The target was glucose 1-dehydrogenase (NAD(P)(+)).

Target sequence: MSYVPDLTEKIAIVTGGGKGIGKAIALGLAKCGAKVVIAARTVPEIEAVADEIRSTGGSAHAKMTDLTQSDQIDALVQEAVNVFGGVDILVNNAARSFLRPLIDLREDGFDKIFDTNVKGTFLLSRAAAKIMMQRGGGRIVNVTTVGAERGGPMMGAYFASKAAVKMLTMCMATEWASMNILVNAVGPGITRTHFSQPIWTNPELERQLVSHIPQGRIAEPEDIVGAVLFLCSDAASFITGQTIYVDGGTLATGA

Starting minibinder: MTKEEMKMYSQQILDFQKKNYKEEMGVDMTEKDAKNLYKAIAKAVKKYGEEGDPTDFYYAFPA

All structures and outcomes described here were predicted by a model, not measured in an experiment.

Design 1 made the swap p.Phe57Leu in binder helix 3. It ranked higher than the start and became the current lead. Phe57 had rested against target Leu205 and Leu209, whereas leucine kept only Leu205. Elsewhere, binder Leu37 reached target Leu99, and binder Tyr48 gained a hydrogen bond to the target's Glu204 backbone. The smaller side chain may have let the binder settle better.

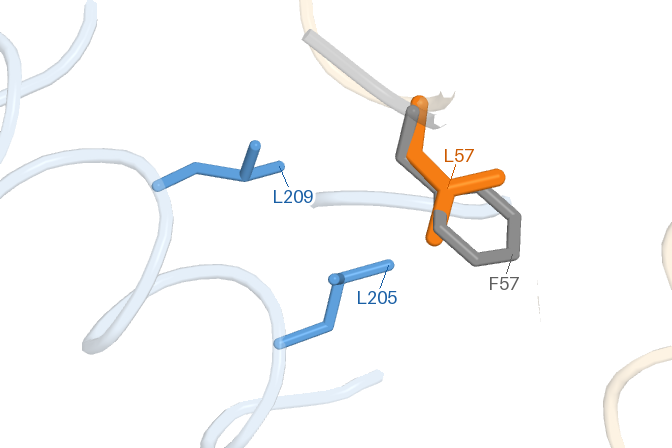
The swap p.Phe57Leu, with the old side chain gray, the new one orange, and target Leu205 and Leu209 blue. Throughout, dashed lines are the polar contacts of just the one model drawn; the text follows the consensus of the predictions, so the two can differ.

Design 2 paired p.Ile41Ser in helix 2 with p.Pro62Ile in the binder's tail. Predicted binding was much weaker, with no reliable placement on the target. In the current lead, Ile41 touched target Leu99, and Pro62 lay against target Met155, Tyr158 and Phe195. Lost hydrophobic packing or a reshaped tail could each have been responsible.

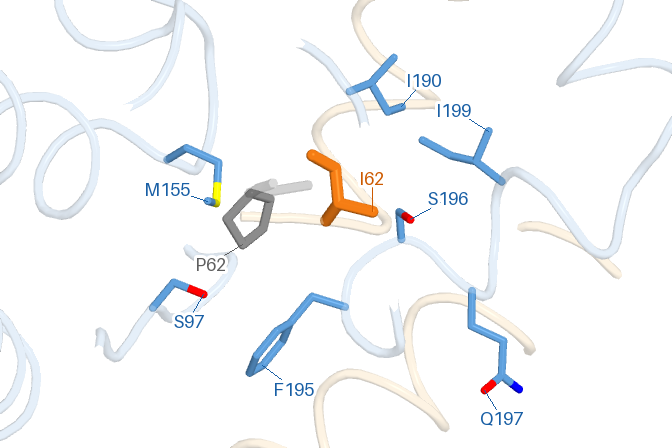
The swap p.Pro62Ile, overlaid on the earlier pose near target Met155, Ile190 and Phe195.

Design 3 combined p.Thr30Glu in a loop with p.Leu37Asp and p.Ala44Phe in helix 2. It ranked far lower, and its docking was uncertain. Thr30 and Ala44 had only grazed the target, but Leu37 had leaned on target Leu99. A carboxylate beside that hydrophobic residue was a plausible cause, though not an isolated one.

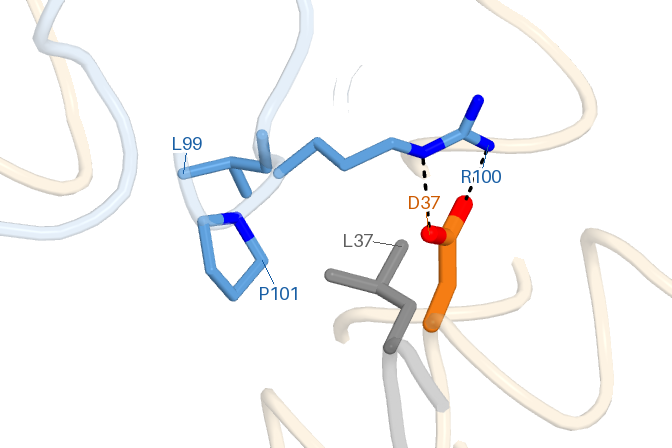
The swap p.Leu37Asp beside target Leu99, Arg100 and Pro101.

Design 4 carried p.Phe16His in helix 1 and p.Tyr48Ala in helix 2. Predicted binding was much stronger, making this the current lead. Like phenylalanine, His16 packed against target His194 and Pro198, but its polar ring also hydrogen-bonded to the backbone of target His194 and Phe195. Ala48 gave up tyrosine's bonds to the backbone of target Glu204 and Leu205, while binder Gln12 gained a bond to target Asn202. Neither swap could be credited alone.

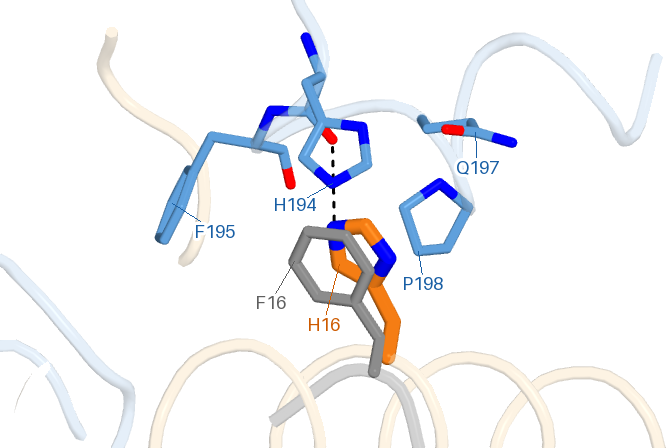
The swap p.Phe16His beside target His194, Phe195 and Pro198.

Design 5 brought p.Tyr9Arg and p.His16Met to helix 1 and p.Ala63Leu to the tail. It ranked far below the current lead. Arg9 kept tyrosine's packing partners, but Met16 could not make histidine's hydrogen bonds. Leu63 added packing against target Thr145, Gly189 and Ile190 while losing a backbone bond to target Tyr158. The lost polar contacts may have outweighed the extra packing.

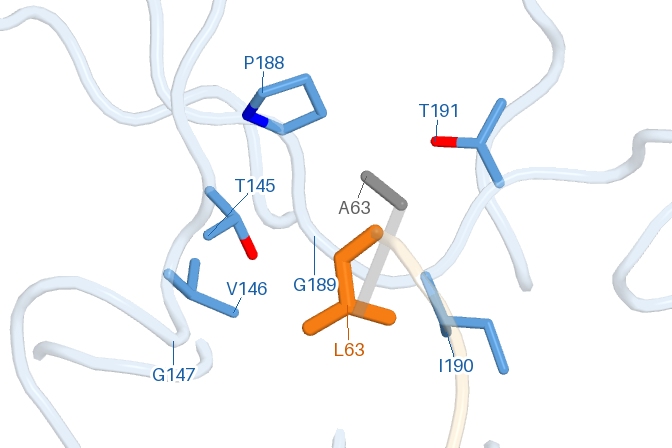
The swap p.Ala63Leu among target Thr145, Pro188, Gly189 and Ile190.

Design 6, p.Pro54Gln in the loop before helix 3, ranked about level with the current lead and was not kept. Glutamine retained contact with target Gln208 and Leu209, trading packing on target His212 for a hydrogen bond to neighbouring Ser211. The exchange appeared even.

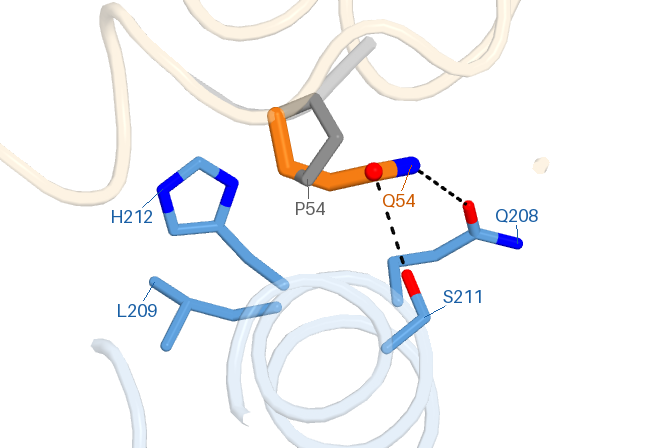
The swap p.Pro54Gln near target Gln208, Leu209, Ser211 and His212.

Design 7 joined p.Asp33Phe in helix 2 to p.Phe61Leu in helix 3. Predicted binding became much weaker. Phe33 lost aspartate's salt bridge to target Arg100. Leu61 kept the same partners, target Ile190, Phe195, Ser196 and Ile199, yet nearby binder Leu57, Pro62 and Ala63 lost contacts. The binder's C-terminal end may have shifted, though either swap could have caused the drop.

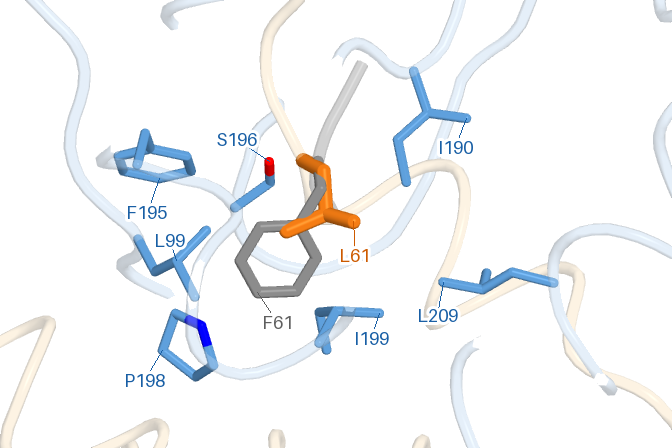
The swap p.Phe61Leu among target Ile190, Phe195, Ser196 and Ile199.

Design 8 introduced p.Asp33Ser in helix 2, p.Pro54Ala in the following loop and p.Pro62Ala in the tail. It ranked higher, and all three swaps passed into the current lead. Ser33 and Ala54 only brushed the target, so the salt bridge to target Arg100 was dispensable here. Ala62 exchanged proline's packing on target Met155, Tyr158 and Phe159 for a backbone hydrogen bond to target Thr145. Replacing proline frees the backbone and restores its amide hydrogen, which may have helped.

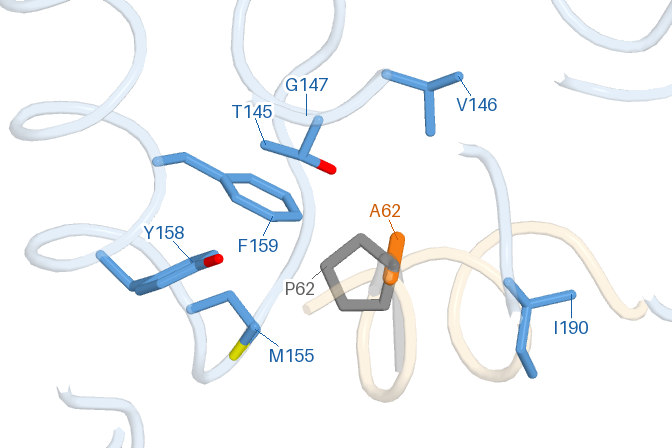
The swap p.Pro62Ala near target Thr145, Met155, Tyr158 and Phe159.

Design 9 made the helix 1 swap p.Ile13Arg, and predicted binding was far weaker. Isoleucine had sat against target Pro198, whereas arginine reached target Leu99 and bonded to the backbone of target Phe195. Binder His16 lost its own bond there and its packing on target His194. A long, charged side chain probably suited this largely nonpolar spot poorly and disturbed its neighbour.

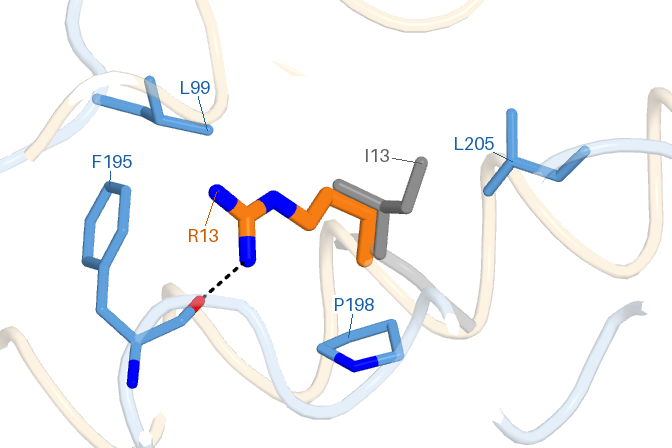
The swap p.Ile13Arg near target Leu99, Phe195 and Pro198.

Design 10 put p.Tyr9His and p.Gln17Gly into helix 1. The ranking hardly moved, and the current lead stayed. His9 still touched target Asn202 and Leu205 but not Glu204. Gly17 lost glutamine's packing and hydrogen bond with target Leu99. Those contacts were perhaps minor, or offset by new ones such as binder Asn20 against target Phe195.

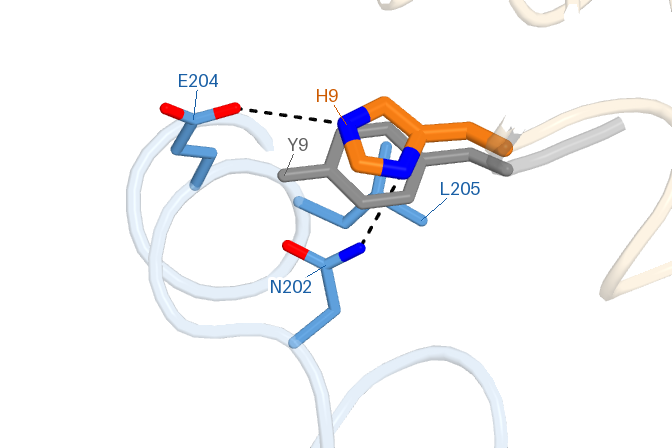
The swap p.Tyr9His beside target Asn202, Glu204 and Leu205.

Design 11, p.Tyr58Ile in helix 3, left predicted binding about the same and was set aside. Isoleucine kept target Leu209 and His212 but lost Val146, Ile190, Ile213 and Thr250, including a hydrogen bond to the Ile190 backbone. New contacts from binder Gly52, Ala54 and Leu57 may have compensated for the missing ring.

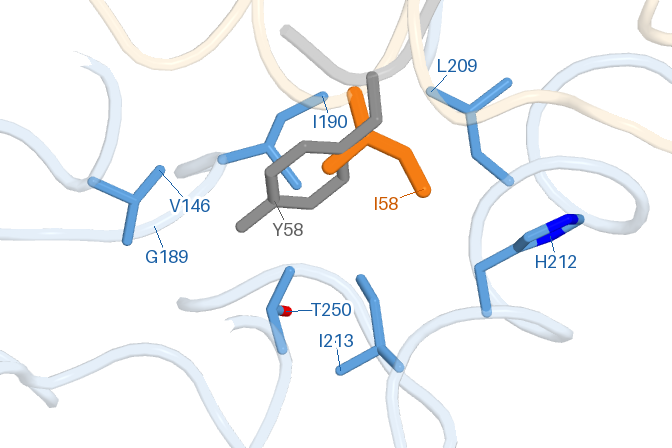
The swap p.Tyr58Ile among target Val146, Ile190, Leu209 and His212.

Design 12 combined p.Ser33Ala in helix 2 with p.Ala62Thr in the tail. It ranked alongside the current lead without replacing it. Binder position 33 remained at the edge of contact. Thr62 preserved the backbone bond to target Thr145, added a side-chain bond to it, and met target Val146 and Ile190. These extra contacts brought no evident gain.

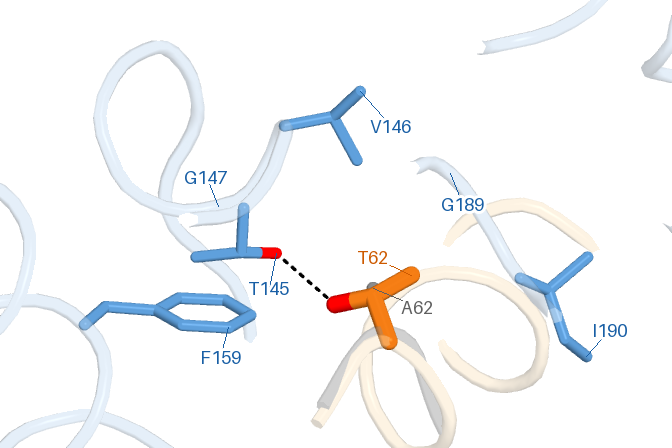
The swap p.Ala62Thr beside target Thr145, Val146 and Ile190.

Design 13 changed helix 3 with p.Tyr59Phe and p.Phe61Met. Predicted binding was essentially unchanged, and neither swap was kept. Phe59 retained target Val146, Gly147, Arg150 and Phe159, suggesting that the hydroxyl mattered little. Met61 held target Ile190, Ser196 and Ile199 but released Phe195 and Pro198. Binder His16 also lost its bond to target Phe195, so that bond alone seemed not to be decisive.

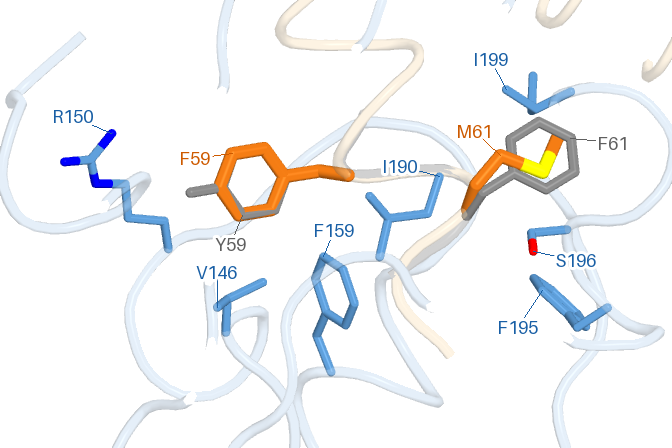
The swaps p.Tyr59Phe and p.Phe61Met near target Arg150, Phe159, Ile190 and Ile199.

Design 14 carried p.His16Ile and p.Asn20Tyr in helix 1, with p.Leu57Tyr in helix 3. It ranked much lower. Ile16 kept only target Pro198 and made no hydrogen bonds, and Tyr57 lost leucine's contact with target Ile199. Tyr20 still bonded to the backbone of target Ser97 and added packing on target Phe98 and Phe195. Losing histidine, returning a large ring to position 57, or both might have explained the fall.

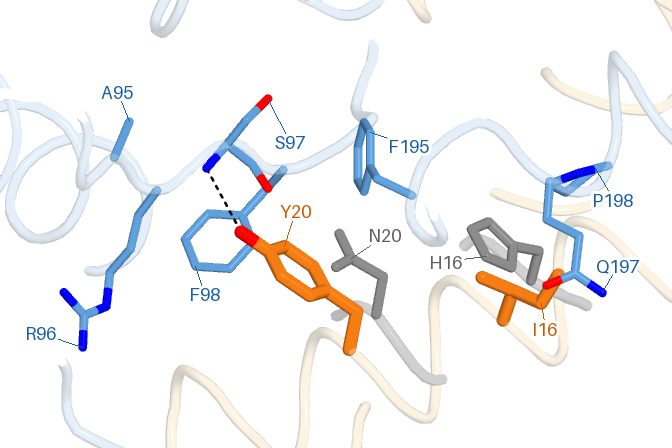
The swaps p.Asn20Tyr and p.His16Ile near target Ser97, Phe98, Phe195 and Pro198.

Design 15 made the swap p.Tyr21Leu in helix 1. Its rank was about equal, leaving the current lead in place. Leucine lost tyrosine's contact with target Arg100 but still covered target Phe98, for which an aliphatic side chain seemed sufficient.

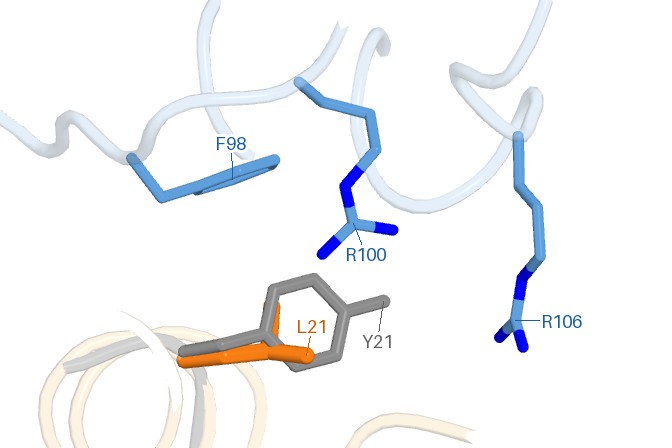
The swap p.Tyr21Leu beside target Phe98 and Arg100.

Design 16 placed a swap in each successive helix: p.His16Leu, p.Ala48Asn and p.Tyr58Trp. Much weaker predicted binding followed. Leu16 lacked histidine's hydrogen bonds, and Trp58 lost tyrosine's bond to target Ile190, although Asn48 gained one to target Gln208. As in the other designs that replaced His16, binder Gln12 and Glu24 lost bonds to target Asn202 and Arg96, respectively, hinting at a wider shift of helix 1.

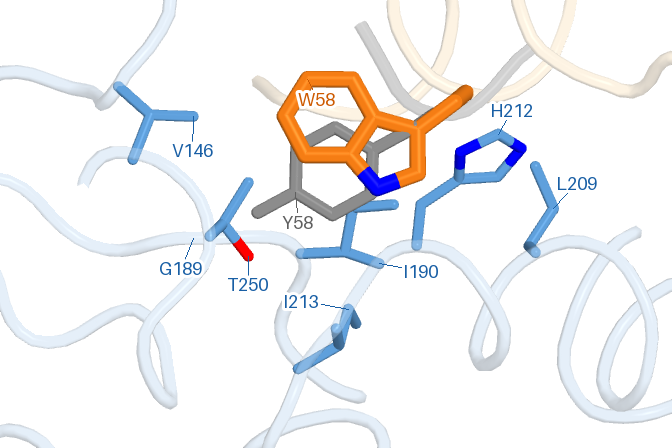
The swap p.Tyr58Trp among target Val146, Ile190, Leu209 and Thr250.

Design 17 also changed each helix, with p.Met25Lys, p.Ala48Glu and p.Phe61Trp. It ranked far lower and yielded no dependable complex. Met25 had nestled against target Phe98, Asp108, Gly109 and Lys112, Ala48 had skimmed target Gln208, and Phe61 had filled the patch around target Ile190 and Ile199. New charges or an oversized ring could have interfered, but their effects could not be separated.

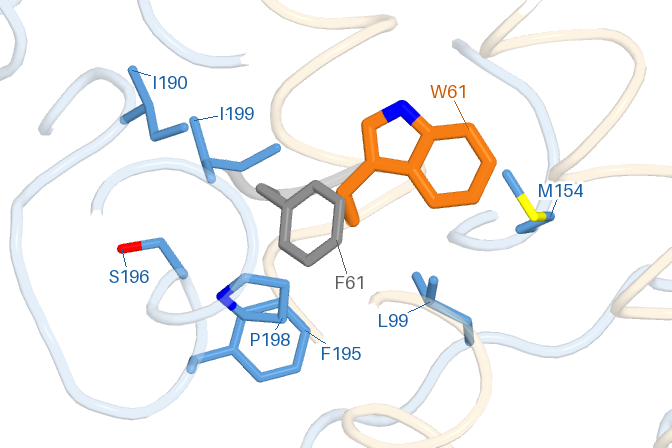
The swap p.Phe61Trp, overlaid on the earlier pose among target Ile190, Phe195 and Ile199.

Design 18 combined p.Tyr21Ala and p.Glu24Arg in helix 1 with p.Ala60Gly in helix 3. Predicted binding was far weaker, and the binder could not be positioned with confidence. Glu24 had formed a salt bridge with target Arg41 and lain against target Arg96, so arginine there may have been repelled. The other swaps removed groups that had covered target Phe98 and Leu99, and glycine can also loosen a helix.

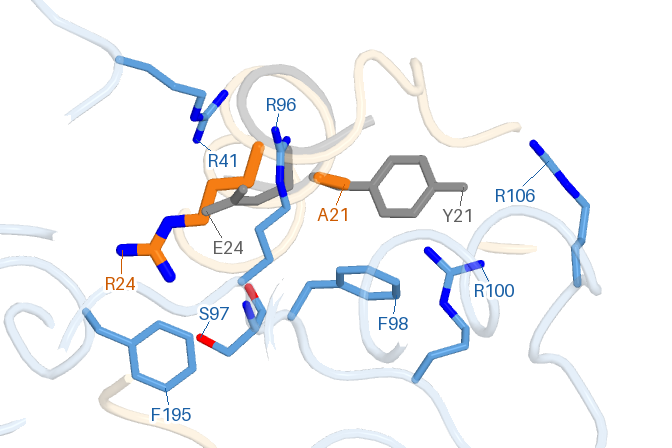
The swaps p.Glu24Arg and p.Tyr21Ala, overlaid on the earlier pose near target Arg41, Arg96 and Phe98.

Design 8 was the best overall, carrying p.Phe16His, p.Asp33Ser, p.Tyr48Ala, p.Pro54Ala, p.Phe57Leu and p.Pro62Ala. It ranked far higher than the start, and its interface was predicted with confidence.

Final sequence: MTKEEMKMYSQQILDHQKKNYKEEMGVDMTEKSAKNLYKAIAKAVKKAGEEGDATDLYYAFAA

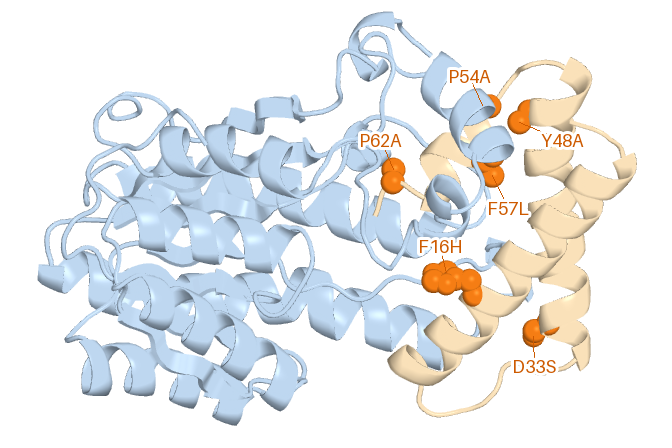
The whole final complex, with the target pale blue, the binder pale orange and side chains that differ from the start as orange spheres.

On binder helix 1, the predictions favored histidine at position 16, bonding to the target backbone around His194, and isoleucine over arginine at 13, beside target Pro198. Every design that replaced His16 with a hydrophobic residue ranked far lower, though always with other swaps present. The higher-ranking designs also kept hydrophobic side chains at 21 and 25 against target Phe98, glutamate at 24 facing target Arg41, and, on helix 2, leucine at 37 against target Leu99.

On helix 3, they favored leucine over phenylalanine at 57, near target Leu205, and accepted tyrosine or isoleucine at 58, tyrosine or phenylalanine at 59, and phenylalanine or methionine at 61, along the hydrophobic surface around target Val146, Ile190 and Ile199. Small residues sufficed at binder positions 33, 48 and 54, and alanine or threonine at 62 allowed a backbone bond to target Thr145. The clearest thing to avoid was arginine at 13. With less certainty, since the swaps came in groups, the predictions also disfavored charges at 25 or 37, a positive charge at 24, tryptophan at 58, leucine or tryptophan at 61, and isoleucine at 62.